Mutating a minibinder against a LuxR-type regulator

We start with a helical minibinder of 81 residues that has no reliably predicted position on its target. That target is a LuxR C-terminal-related transcriptional regulator from Cytophagales, possibly just one domain of it.

The target sequence is: MRKIKEEVVLTSREKEVLGLILKEFTAREIADKLFIAQSTVETHRKNLIHKTGVRNTMGLVKYGVEHGF

The starting binder is: MEEIIALIRALERLERALLASGKDSREARKLLRDIREEIRQTKKFKRKARKGASEKEIRDKVSDVSFALALRRQRFRRILA

Here is the predicted structure of the unmutated complex.
């Protein structure tokens, strides 16, 4: 039996953004560290919230701690 | 590195299209700033990568800029509507 499953996991970049959020960097600081626009950081944060099922940035912090980020 | 250069050019083309559209709403001005910031950051990465970025770092950056370009194109289409 073949299972075709679309795995929605965090991309390498999403994991990196999450790690920086846990270190309490601002969106601007993250943008500068990753060489991306600040609004792109905000979109990554929204995608992280959606993918992890948390409600907000506080939820992302809790998620990252629980998963060893 | 050719992918990064192509993406910079695509962003610059989008910038010119937005300017040529003549749109000057708050949304258009914010989009223009966002496009310009992405260009600036990507060019900064390109200069730094010449000194020794890994293939993985470059691939990750290509993914980032491609994502940003798609977002900017979608916002542009909404502005033109």
């Amino acid at each position: 039996m073949r299972k075709i499953k679309e795995e929605v996991v965090l991309t390498s970049r999403e994991k990196e953004v999450l790690g920086l959020i846990l270190k309490e960097f601002t969106a601007r600081e993250i943008a500068d560290k990753l060489f991306i626009a600040q609004s792109t950081v905000e979109t990554h944060r929204k995608n992280l919230i959606h993918k992890t099922g948390v409600r907000n940035t506080m939820g992302l912090v809790k998620y990252g701690v629980e998963h060893g980020f | 590195m050719e992918e990064i250069i192509a993406l910079i050019r695509a962003l610059e083309r989008l910038e010119r299209a937005l300017l040529a559209s003549g749109k000057d709403s708050r949304e258009a001005r914010k989009l223009l700033r966002d496009i310009r910031e992405e260009i600036r950051q990507t060019k900064k990465f390109k200069r730094k990568a010449r000194k020794g970025a890994s293939e993985k770092e470059i691939r990750d950056k290509v993914s980032d800029v491609s994502f940003a370009l798609a977002l900017r194109r979608q916002r542009f289409r909404r502005i033109l509507a």

Every structure and effect here comes from comparing computed models of the interface, and none is measured. Each variant is built on, and compared with, the incumbent, our leading design at that moment.

We begin with Q41E, in the binder's second helix, and it ranks worse. An amide becomes an acid, but neither version docks with confidence, so no contact explains the result.

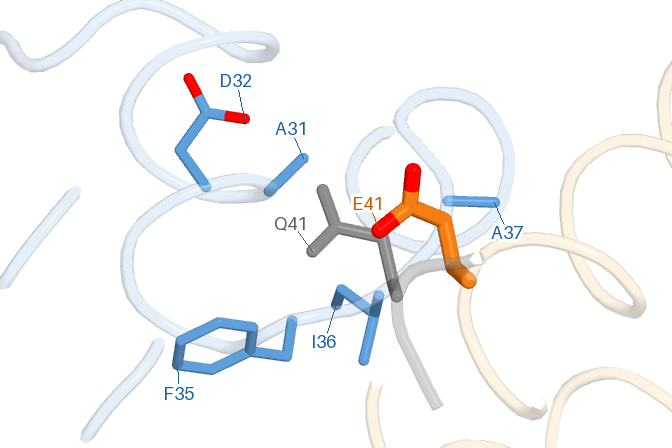
Q41E near target D32, F35 and I36, with the old side chain gray, the new one orange and target residues blue, as in all the close-ups. These views use one predicted model apiece and draw its polar contacts as dashes; a bond that most other predictions lack is treated as absent in the text.

E37Y+E38I+K44F, on the same helix, also gives a predicted loss. Three charged side chains become largely hydrophobic ones, and the placement stays uncertain, so we cannot apportion the effect.

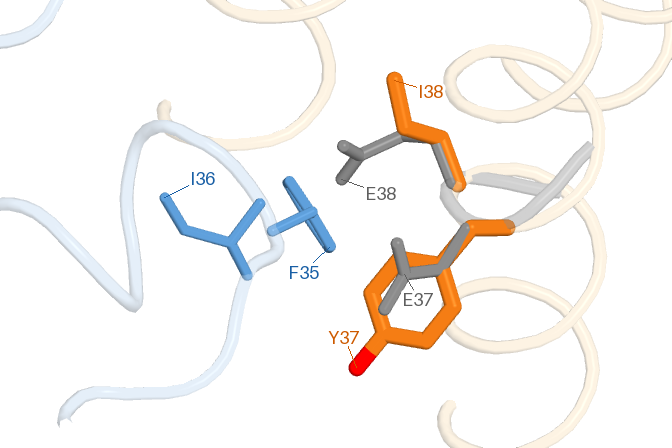
E37Y and E38I near target F35 and I36, with the old binder laid onto the new pose.

With D60E, in the third helix, the modelled interface improves. The binder now settles into a defined position, where E60 hydrogen bonds to target S12, although it lies near the like charge of target E16. The extra methylene may help it reach the serine in this setting. This variant becomes the incumbent.

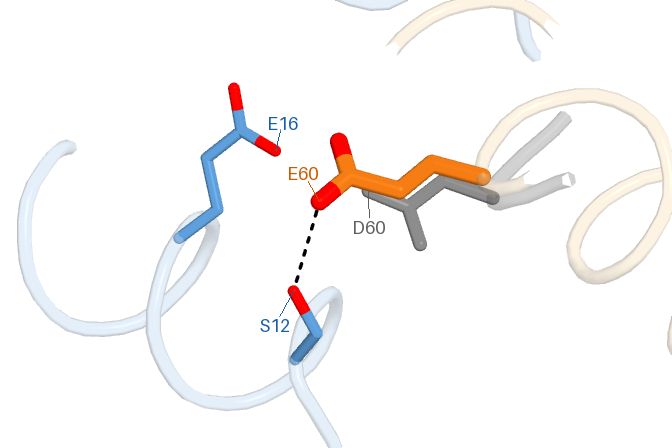
D60E beside target S12 and E16.

E37Y+E38Q+K44E ranks far worse. In the incumbent, binder E37 and E38 rest against target A37 and hydrogen bond to the backbone of target Q38 and A37, respectively. Binder E38 also bonds to target T40, and binder K44 lies against target F35. The variant no longer docks reliably, and any of the mutations could be responsible.

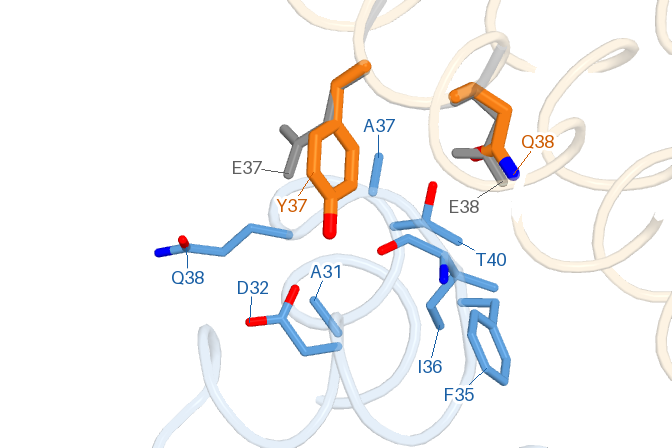
E37Y and E38Q near target A37, Q38 and T40, with the variant laid onto the earlier design's pose.

D64S brings a large predicted loss. D64, in the binder's third helix, sits against target R13 and I36 and forms a salt bridge with the arginine. Serine is shorter and uncharged, and with it the placement becomes uncertain.

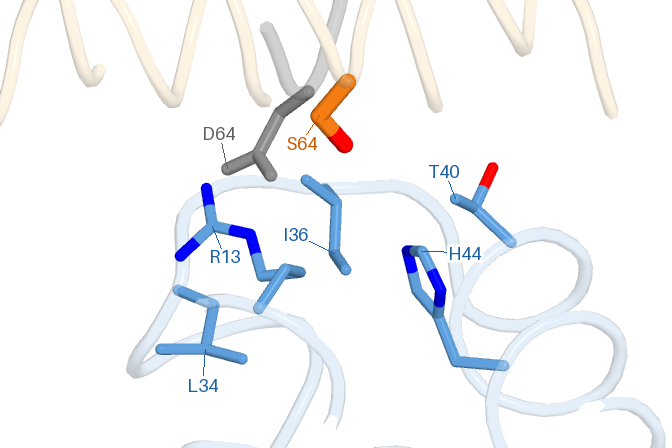
D64S among target R13, I36 and H44.

At the same position, D64M is predicted to be deleterious. Methionine offers more hydrophobic surface but cannot pair with the charge of target R13, and the docking again loses definition. Bulk seems a poor substitute for the acid.

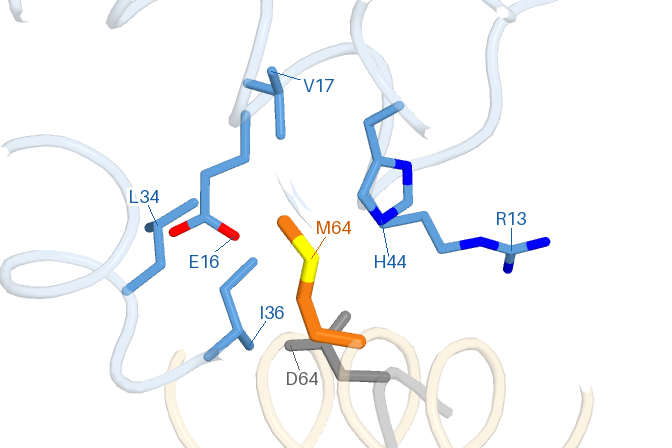
D64M near target R13, E16, I36 and H44.

D34Q, back in the second helix, ranks worse. Binder D34 only grazes target A37 and S39, yet the longer, neutral glutamine leaves the binder without a dependable position. Such faint contacts do not explain that.

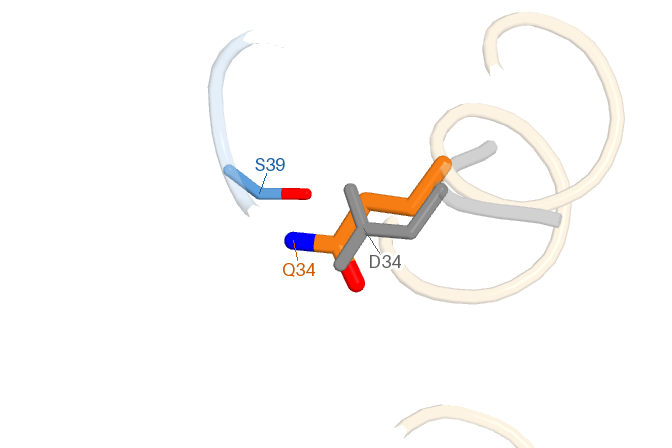
D34Q beside target S39.

With Q41L, the modelled interface deteriorates sharply. Binder Q41 lies across target F35 and I36 and hydrogen bonds to target D32. Leucine could suit the hydrophobic neighbors, but its side chain cannot make that bond, which may be why the docking becomes unreliable.

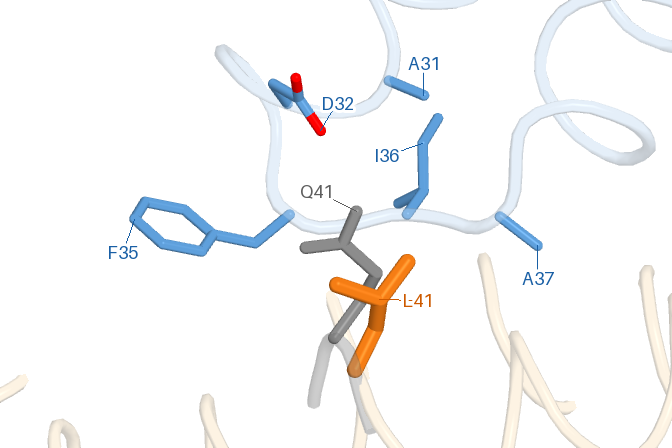
Q41L among target D32, F35 and I36.

T42R is predicted to be neutral. Binder T42 just brushes target F35, while the arginine comes near the positive charge of target R13. Binder K61 also approaches R13 and loses its hydrogen bond to the target F35 backbone, and binder D64 leaves target I36. These changes look unfavorable, so the contacts do not account for the tie. The incumbent stays.

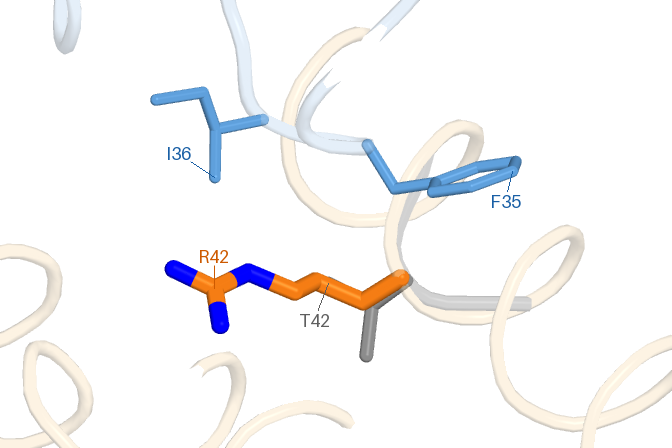
T42R near target F35 and I36.

D64N ranks far worse. Asparagine keeps nearly the shape of aspartate but cannot form the salt bridge to target R13, and the binder's position becomes doubtful. Together with serine and methionine, it suggests that the negative charge is what counts here.

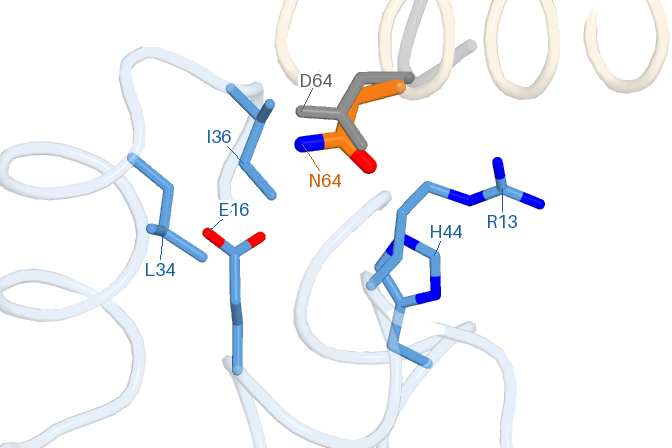
D64N near target R13, I36 and H44.

F67M, in the third helix, produces a large predicted gain. The phenylalanine touches target T40, T43 and H44, whereas methionine touches only T43. Elsewhere, binder E37 settles against target Q38, binder K56 hydrogen bonds to target S12, and binder E60 forms a salt bridge with target R13, while binder L71 leaves target T43. Perhaps a slimmer, flexible side chain lets the helices seat better than a rigid ring does. We carry M67 forward.

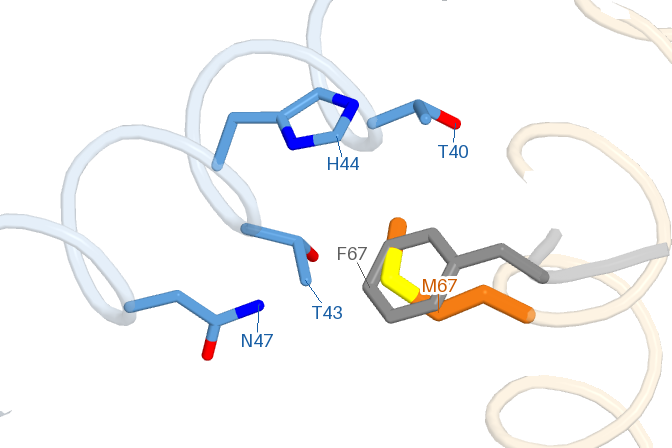
F67M beside target T40, T43, H44 and N47.

E38D+T42I+K56Q gives a large predicted loss. It shortens binder E38, which bonds to target T40 and the A37 backbone, alters the marginal position 42, and replaces the lysine bonded to target S12. The docking becomes uncertain. Reduced reach at 38 is a plausible cause, but this variant does not isolate it.

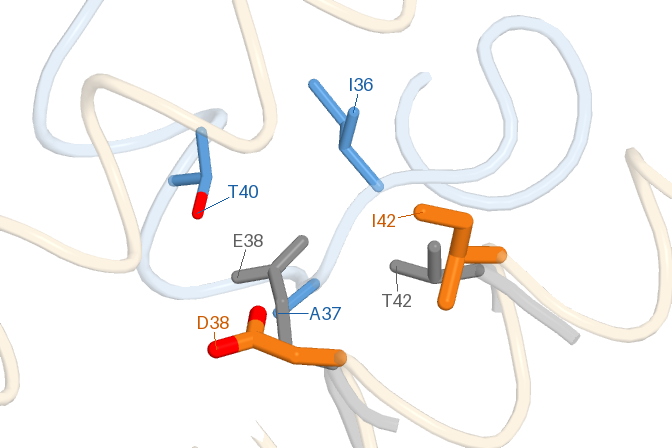
E38D and T42I near target I36, A37 and T40.

K61L, in the third helix, is predicted to be beneficial. The lysine lies against target F35 and bonds to its backbone, and leucine keeps only the nonpolar contact. Binder D64 now reaches target H44 and binder A68 meets target T40, while binder E60 loses both its salt bridge to target R13 and its closeness to target E16. A hydrophobic neighbor appears to suit the phenylalanine, and L61 joins the incumbent.

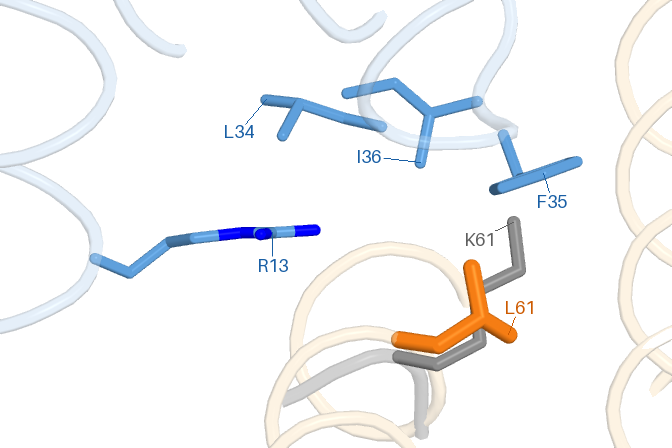
K61L among target R13, L34, F35 and I36.

E60D, which restores the original residue, leaves the ranking essentially unchanged. Either acid rests against target R13. The aspartate sits near the like charge of target E16, while binder K56 gains a salt bridge to E16, so the effects may cancel. The earlier advantage of glutamate seems to depend on its surroundings. We retain E60.

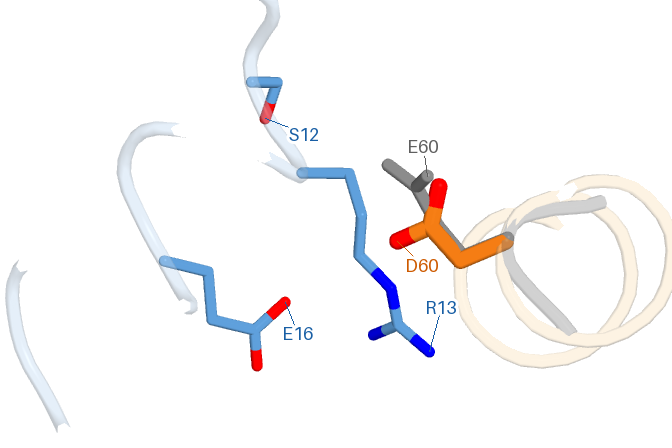
E60D beside target S12, R13 and E16.

With K48Y+E60I+R72Y, the modelled interface improves. Binder Y48, in the second helix, takes over the lysine's contact with target F35, and binder I60 still lies against target R13. Binder Y72, in the third helix, keeps the arginine's hydrogen bond to target S39 but not the one to T40. Binder L71 returns to target T43, and binder D64 loses its close packing with target H44. An aromatic partner could suit F35, though no single mutation can take the credit. All three enter the incumbent.

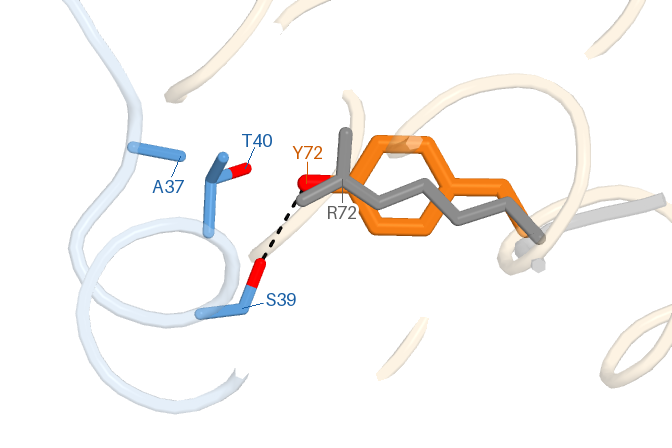
R72Y near target A37, S39 and T40.

Q41I ranks worse. Isoleucine preserves the contacts with target F35 and I36, and binder M67 gains one with target H44, but the hydrogen bond to target D32 disappears. Because the binder stays docked, this points more clearly to the value of that bond.

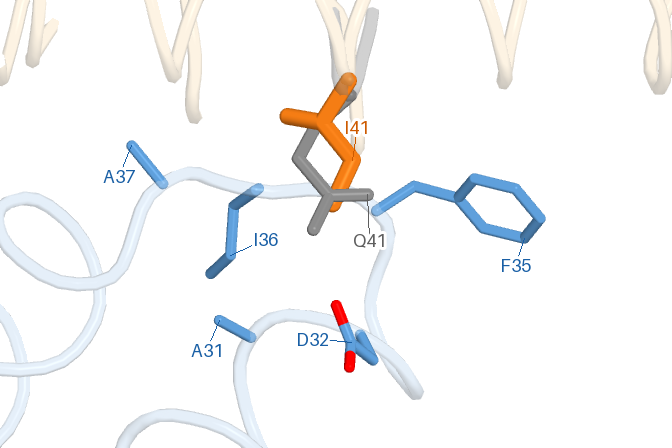
Q41I among target D32, F35 and I36.

Under Q41L+F45Y+Y48R, the modelled interface deteriorates markedly. All three second-helix positions still touch target F35, and position 41 still touches target I36. However, the bond to target D32 is gone, and binder E37 no longer rests on target Q38. The result agrees with the earlier Q41L variant, though the added hydroxyl at 45 and the charge at 48 may contribute.

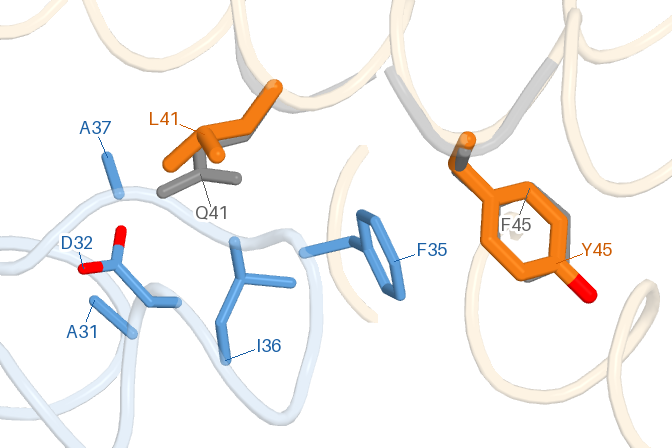
Q41L and F45Y near target D32, F35 and I36.

The best design overall therefore carries K48Y+D60I+K61L+F67M+R72Y relative to the start. It ranks far better than the starting binder, and its interface is predicted with confidence.

Its sequence is: MEEIIALIRALERLERALLASGKDSREARKLLRDIREEIRQTKKFKRYARKGASEKEIRILVSDVSMALALYRQRFRRILA

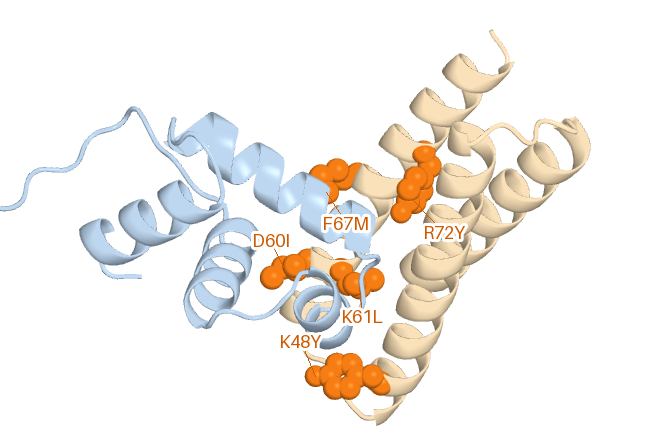
The whole final complex, with the target pale blue, the binder pale orange and side chains that differ from the start as orange spheres.

So what does this target want? The predictions favor a pair of helices that cover the target's F35, I36 and A37 loop and the helix that follows it. Target F35 is surrounded by binder Q41, K44, F45, Y48 and L61, with leucine preferred to lysine at 61. Along the third helix, the models favor flexible methionine over phenylalanine at 67, beside target T43, with binder A68 and L71 adding nonpolar contact.

They also favor specific polar partners: aspartate at binder 64 for target R13, with a hydrogen bond to H44 in the final model, and glutamine at binder 41, whose amide can donate a hydrogen bond to target D32. Binder D34 is worth keeping, as are E37 and E38, which bond to the target backbone, although those glutamates are only tested in combinations. Position 60 needs no charge in the final design, and tyrosine at 72 can supply the bond to target S39.

What the predictions discourage is neutralizing binder D64, or trading binder Q41 for an acid or a purely hydrophobic residue. Nonpolar side chains are favored only where they leave those polar pairings intact.